Substitutions in a nanobody directed at a Planctomycetota gamma-butyrobetaine hydroxylase-like N-terminal domain-containing protein

Target sequence (possibly one domain of the protein): MPTADPTDIFEASPSELGITWKDGHRSVYSLHHLRISCPCATCNDLRGKYGPLVINRDTIRLKGVEPTGRYALQLLWNDGHQTGIYAWEFLREICSCPECAKKGAAKS

Starting nanobody (VHH): EVQLVESGGGLVQAGGSLRLSCAASGSISSNHFMGWYRQAPGKQRVVVASIWGERLILYSNSVKGRFTISRDNAKNTVYLQMNSLKPEDTAVYYCWLWQIGGPRYWGQGTQVTVSS

Co-folded model of the target and the binder:
């Protein structure tokens, strides 16, 4: 498994959040990707019932980032959604770079 | 193991300015996050601003354009410059510090009162 020990969290661009990991890997997530991937029970239920979440790519932004325990972040969105708890392991799993996308597809 | 000392609160007229400071001491990693919450009487504590290094800065909509968060890494100190203050900014302002993989620490709070 790729390491899920973050060493830095940063703004990669106005619409992208970055994480560097202890193993040297660098993940860049569009804010849209993070929002549609929200792991909360409400978002999981919606995906199960209606398929992929419909979120405006051009306007979705973070309002805040809150640590949750030692192993996760709560992301606060400008659309008012704030129930998502993004564990480090989950964030590493949803990294969309070509290398990580191949590994994720092989395991799913 | 981390102590936070807040200062700079007080009474100010509407339209005025205040600068809050929060100095952190103790066992602090080089990669930590700091920010400010506030709590008005009878209200829940809400986010004001946060700074993740010098590379990620977030503001609530109610303060954006009026408040500026900054930090001095050499002093482990975060600042909140509050301009164009309004009576609705009246609250206890709490500093916080978080280290990746660790607990979040809170200051005792400093009162900011904005009179009309």
């Amino acid at each position: 498994m790729p390491t899920a020990d973050p060493t830095d969290i940063f703004e990669a661009s106005p619409s992208e959040l970055g994480i560097t990991w202890k193993d040297g890997h660098r993940s860049v997530y569009s804010l849209h990707h993070l929002r549609i991937s929200c792991p909360c029970a409400t978002c999981n239920d919606l995906r199960g019932k209606y398929g992929p979440l419909v979120i405006n790519r051009d306007t979705i932004r973070l309002k805040g980032v809150e640590p949750t325990g030692r192993y996760a972040l709560q992301l606060l969105w400008n659309d008012g959604h704030q129930t998502g708890i993004y564990a480090w392991e989950f964030l590493r799993e949803i990294c969309s770079c070509p290398e990580c996308a191949k590994k994720g597809a092989a395991k799913s | 193991e981390v102590q936070l000392v807040e200062s700079g609160g007080g009474l100010v007229q509407a339209g005025g300015s205040l600068r809050l400071s929060c100095a952190a001491s103790g066992s602090i990693s080089s990669n930590h996050f700091m920010g400010w919450y506030r709590q008005a009487p009878g209200k829940q504590r809400v986010v004001v601003a946060s700074i993740w290094g010098e590379r990620l800065i977030l503001y609530s909509n109610s303060v954006k354009g009026r408040f500026t968060i900054s930090r001095d890494n050499a002093k482990n100190t975060v600042y909140l410059q509050m301009n164009s203050l309004k009576p609705e900014d009246t609250a206890v302002y709490y500093c916080w510090l978080w280290q990746i993989g660790g607990p979040r620490y809170w200051g005792q709070g400093t009162q900011v009162t904005v009179s009309s």

The site comprised two target strand segments, T7–A12 and K63–P67, adjoining loops, and the side chains of L73 and W88. In the starting design, binder F33 and W52 lay against target I9, binder W98 against target P67, L73 and W88, and binder Y37 and R104 made polar contacts with target E66. Residues are numbered sequentially along each chain, not by an antibody scheme. All structures, and all gains, losses and ties described here, were computed rather than measured.

1. The first candidate carried E54S in CDR2, where the glutamate had no steady contact with the target. It scored level with the starting design, which was retained. Serine made no steady contact either, suggesting that this side chain lay outside the interface.

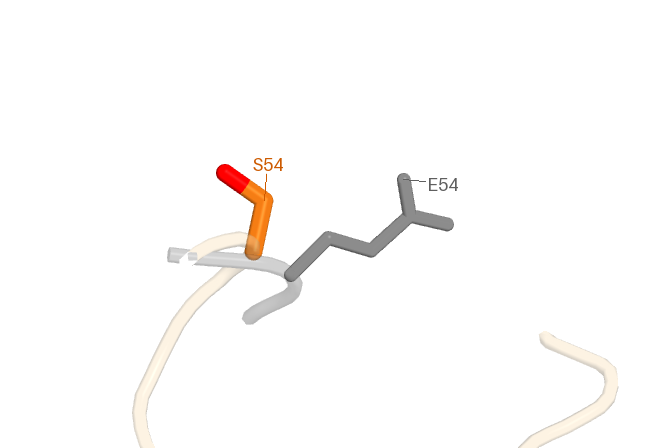
Close-up of E54S, with no target residue near enough to draw; throughout, old side chains are gray, new ones orange and target residues blue. Here and below, any dashes link polar atoms that lie close in one sampled model; the text goes by what most predictions agree on, which may be fewer bonds.

2. W52Y replaced a CDR2 tryptophan that rested on target I9 and V65. The candidate scored below the starting design and was dropped. It could not be placed reliably on the target; the tyrosine hydroxyl may have been poorly accommodated among these nonpolar side chains.

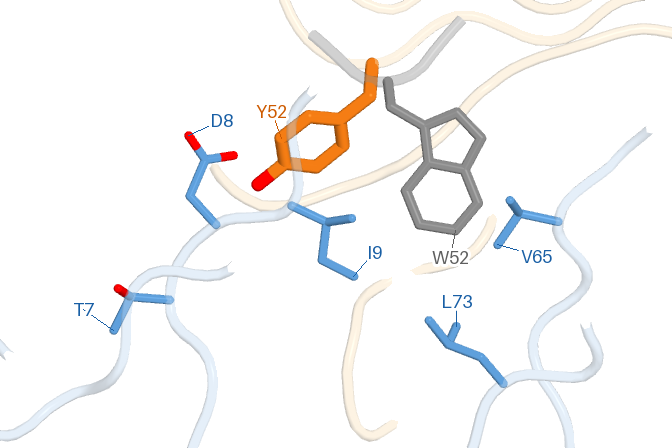
W52Y overlaid on the earlier pose, with target I9, V65 and L73.

3. In CDR3, I100F exchanged an isoleucine that touched target P6 and I9. This candidate was superior by the score and became the best design so far. The phenylalanine reached target A4, D5, P6, Y71 and W88, probably because a broad ring spanned the space between the N-terminal loop and the two aromatic residues better than isoleucine had.

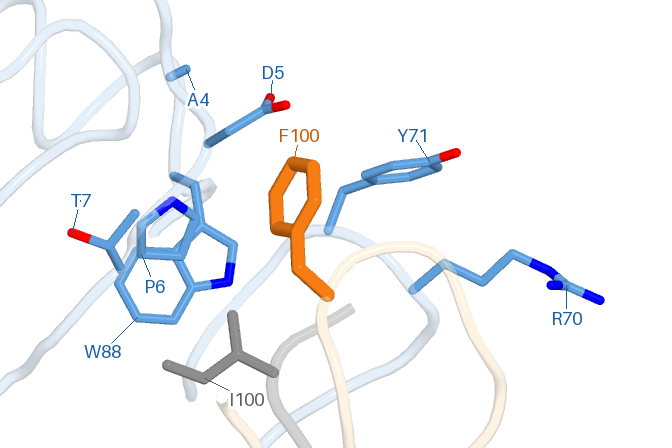
I100F with target A4, D5, P6, Y71 and W88.

4. N31F/L58F/G102N altered all three CDRs. Binder N31 had contacted target T7, L58 had lain on target G64 and V65, and G102 had grazed target G69 and R70. The combination scored above the best design so far and was carried forward. F31 covered target P6 through I9, F58 added target K63, and N102 remained peripheral. The extra aromatic surface plausibly helped, although no single substitution could be credited.

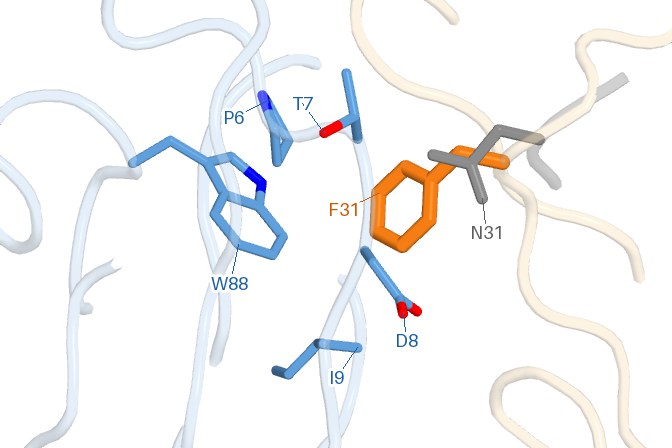
N31F with target P6, T7, D8 and I9.

5. L56H changed a CDR2 leucine that sat against target I9. The result was far inferior by the score and was discarded. The pose shifted, histidine met target F10 instead, and binder F33, W52 and F58 lost contact with target W88, L73 and V65, respectively. The polar imidazole was probably a poor partner for I9.

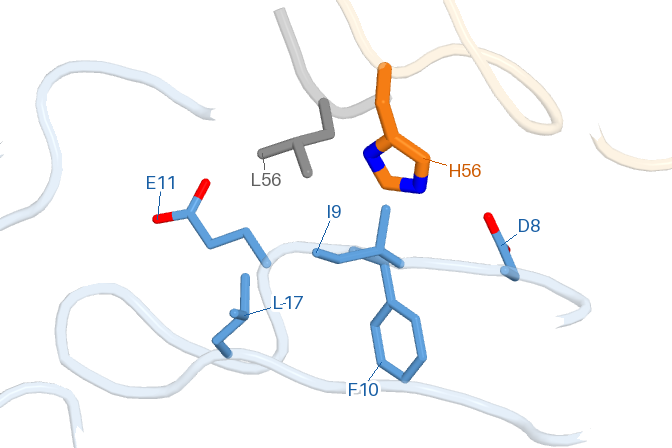
L56H with target I9, F10, E11 and L17.

6. F58D put aspartate in place of the CDR2 ring lying along target K63, G64 and V65. It scored far below the best design so far and was not kept. No dependable pose emerged. Despite the nearby lysine, this stretch appeared to need nonpolar cover, which a short, charged side chain could not supply.

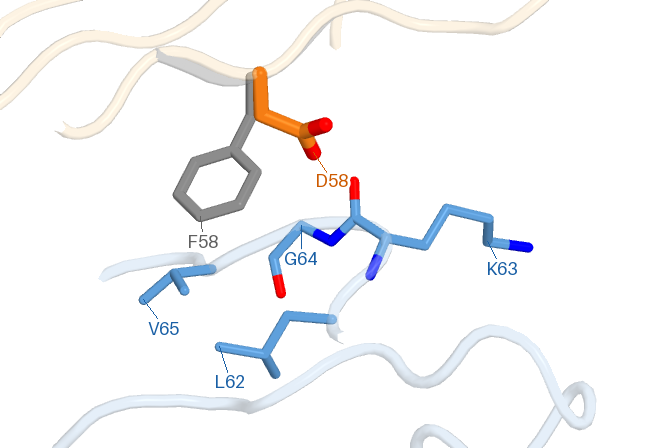
F58D overlaid on the earlier pose, with target L62 through V65.

7. S50K was made in CDR2, at a serine that only brushed target V65. By the score this candidate was much inferior, and it was set aside. Its placement was uncertain, perhaps because a long, charged side chain had too little room at the interface.

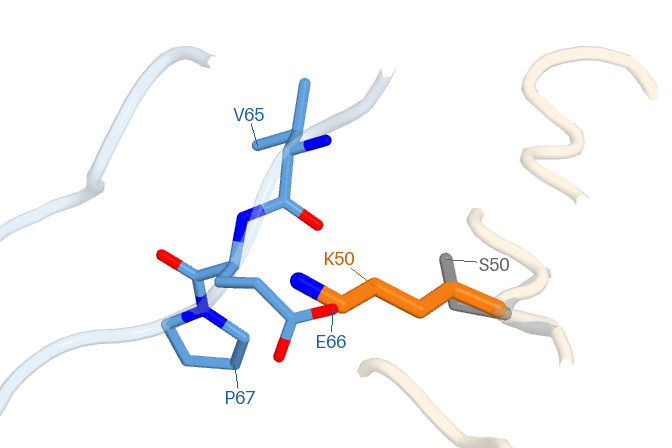
S50K overlaid on the earlier pose, with target V65, E66 and P67.

8. In R55M/L56F/G101A, binder R55 had been marginally in contact with target F10 and E11, L56 had touched target I9, and the backbone of CDR3 G101 had hydrogen-bonded to target R70. The candidate scored far below the best design so far and was abandoned. No reliable complex was obtained. Alanine may have disturbed a backbone shape that depended on glycine, but either CDR2 substitution could also have been responsible.

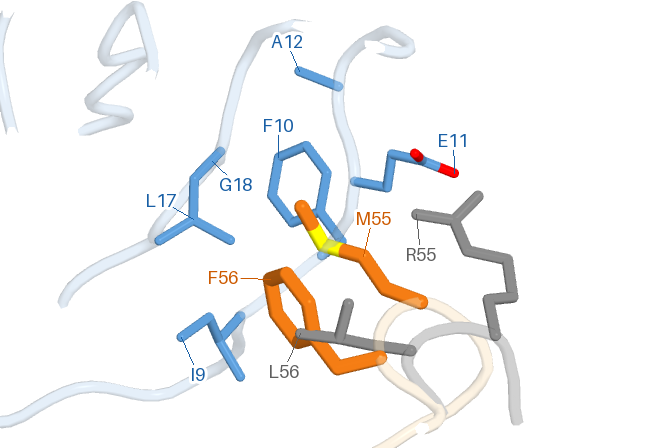
L56F and R55M overlaid on the earlier pose, with target I9, F10, E11 and L17.

9. S50F/F100I/R104I replaced the serine beside target V65, the ring contacting target D5, P6, Y71 and W88, and a CDR3 arginine that formed a salt bridge with target E66 and a hydrogen bond to the P67 backbone. Scoring far below the best design so far, it went no further. Its binding mode was unresolved. It reversed the gain of candidate 3, removed a charge pair and added bulk at position 50, and any of these could have contributed.

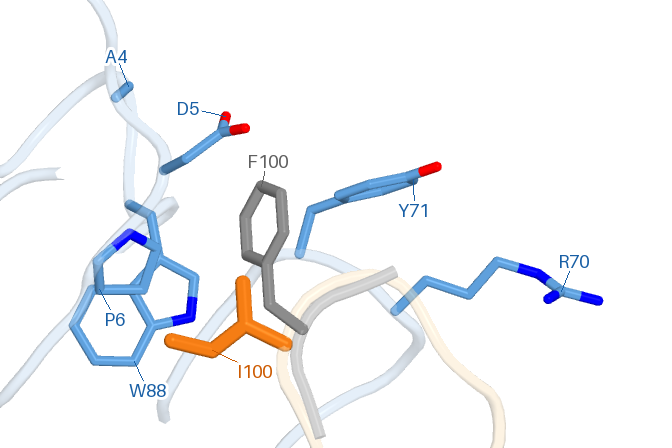
F100I overlaid on the earlier pose, with target D5, P6, Y71 and W88.

10. F31Y added a hydroxyl to the CDR1 ring covering target P6 through I9. The score was essentially unchanged, and F31 was retained. Tyrosine held no steady target contact, while binder F100 gained target A4. The contacts did not explain why losing this packing cost so little.

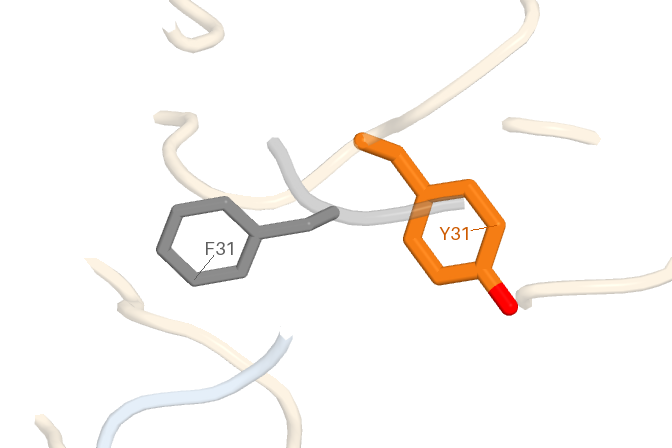
F31Y with the old binder overlaid on the new pose and no target residue near enough to draw.

11. W52F shrank the CDR2 tryptophan, which by then touched target I9, V65, P67 and L73. The candidate scored above the best design so far and replaced it. Phenylalanine kept only V65 and P67, and binder F33 now also reached target P67. A compact ring lacking the hydroxyl of candidate 2 may have let neighboring side chains settle more closely on this nonpolar patch.

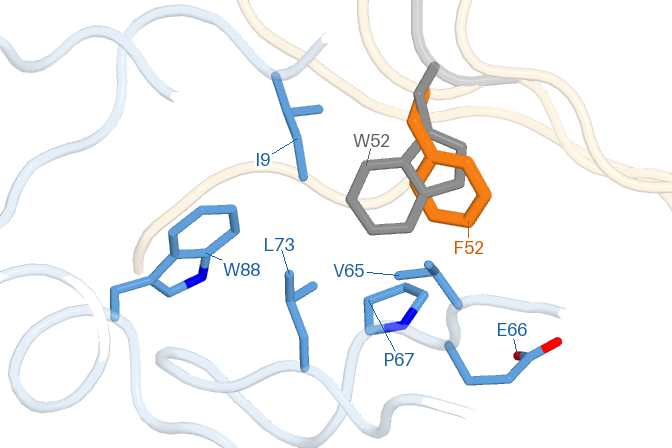
W52F with target I9, V65, P67 and L73.

12. F33Y modified the CDR1 ring that contacted target I9, P67 and W88. It proved inferior by the score and was not adopted. Tyrosine retained only I9, and binder R104 stopped packing against target P67, although binder L56 gained target L17. As at position 52, a hydroxyl seemed ill suited to the hydrophobic center of the site.

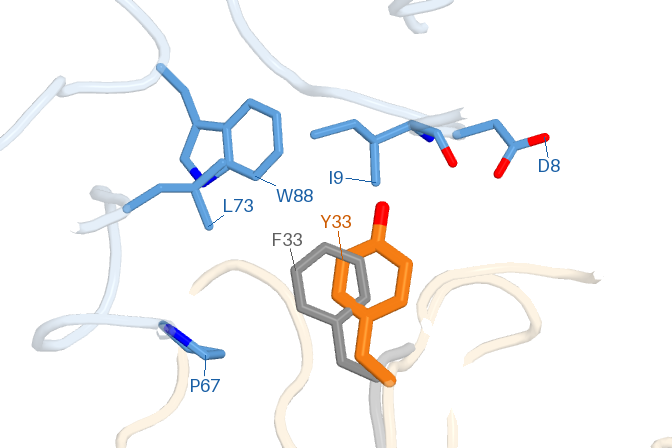
F33Y with target I9, P67 and W88.

13. G53I/R104G changed a CDR2 glycine at the edge of target D8 and I9, together with the arginine paired with target E66. The pair scored far below the best design so far and was dropped. I53 lay against target D8, G104 had no steady contact, and binder F33 moved from target I9 and W88 to E66. Both the lost salt bridge and the branched bulk at position 53 were plausible causes.

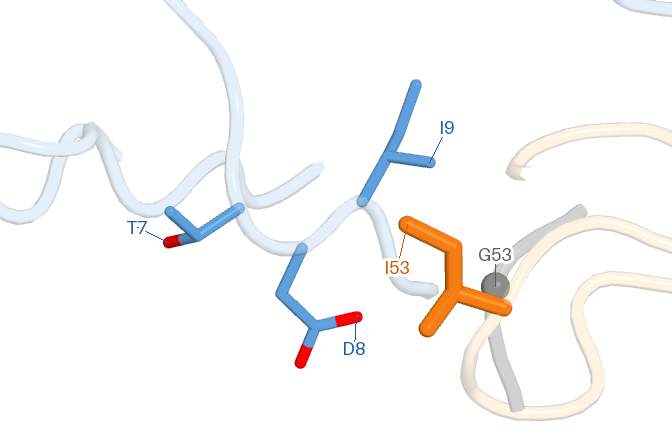
G53I with target T7, D8 and I9.

14. G53S/N102G replaced the same glycine, near target D8 and I9, and restored glycine in CDR3, where N102 had skimmed target G69 and R70. Superior by the score, this became the best design so far. S53 hydrogen-bonded to the backbone of target I9, binder R55 formed a backbone-to-backbone hydrogen bond with target E11, and binder R55 and L56 met target F10. G102 stayed peripheral. Closer pairing of CDR2 with the target strand was a likely explanation, though the two substitutions were not separated.

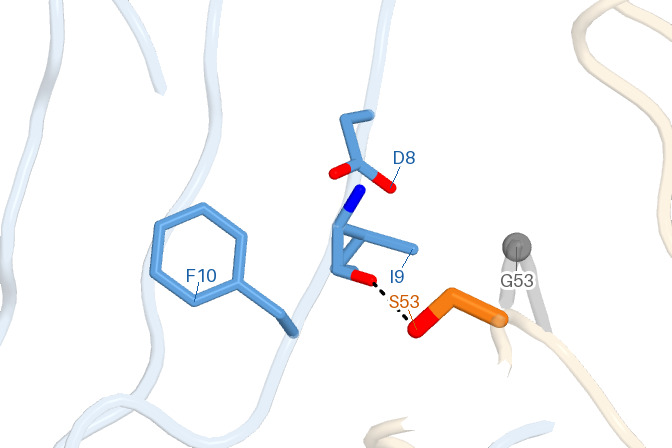
G53S with target D8, I9 and F10.

15. F31L/F58Y/G101I altered the rings lying over target P6 through I9 and target L62 through V65, as well as the glycine hydrogen-bonded to target R70. The candidate was far inferior by the score and was discarded. It had no well-defined pose. Like candidate 8, it replaced G101, which suggested, without establishing, that a side chain there was disruptive.

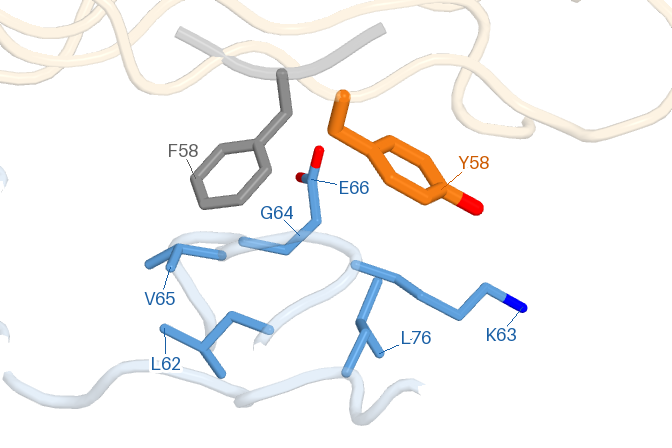
F58Y overlaid on the earlier pose, with target L62 through V65.

16. F58L/G102A replaced the ring along target L62 through V65 and the glycine loosely adjoining target G69 and R70. It scored about the same as the best design so far, which was retained. L58 touched only target G64 and V65, A102 remained peripheral, and binder P103 regained target R70. Leucine apparently supplied enough nonpolar cover, unless the second substitution masked a loss.

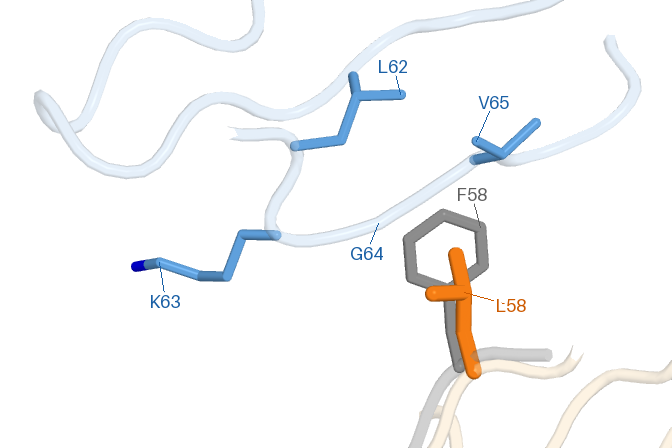
F58L with target L62 through V65.

The best design overall was candidate 14, which scored far above the start and had a confidently predicted interface. It carried N31F/W52F/G53S/L58F/I100F.

Final sequence: EVQLVESGGGLVQAGGSLRLSCAASGSISSFHFMGWYRQAPGKQRVVVASIFSERLIFYSNSVKGRFTISRDNAKNTVYLQMNSLKPEDTAVYYCWLWQFGGPRYWGQGTQVTVSS

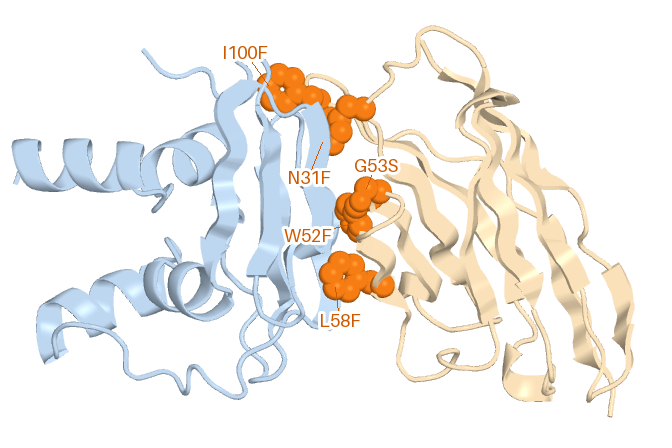
The final complex, with the target pale blue, the binder pale orange and side chains that differ from the start as orange spheres.

The predictions favored a nonpolar center, with phenylalanine at binder positions 33 and 52 against target I9, V65, P67 and W88, and at position 100 against target P6, Y71 and W88. They also favored leucine at binder position 56, beside target I9, and a hydrophobic side chain at 58, over target V65. Around this center, the best model had a small hydrogen-bonding serine at binder position 53, glycine at 101 against target R70, and arginine at 104 paired with target E66; these three were changed only alongside other substitutions. Binder Y37, W96 and W98 also made contacts but were never varied. Binder positions 31, 54 and 102 appeared more permissive. The predictions argued against tyrosine at 33 or 52, histidine at 56, aspartate at 58 and lysine at 50 and, less certainly, against bulk at 50 or 53 and replacement of G101 or R104.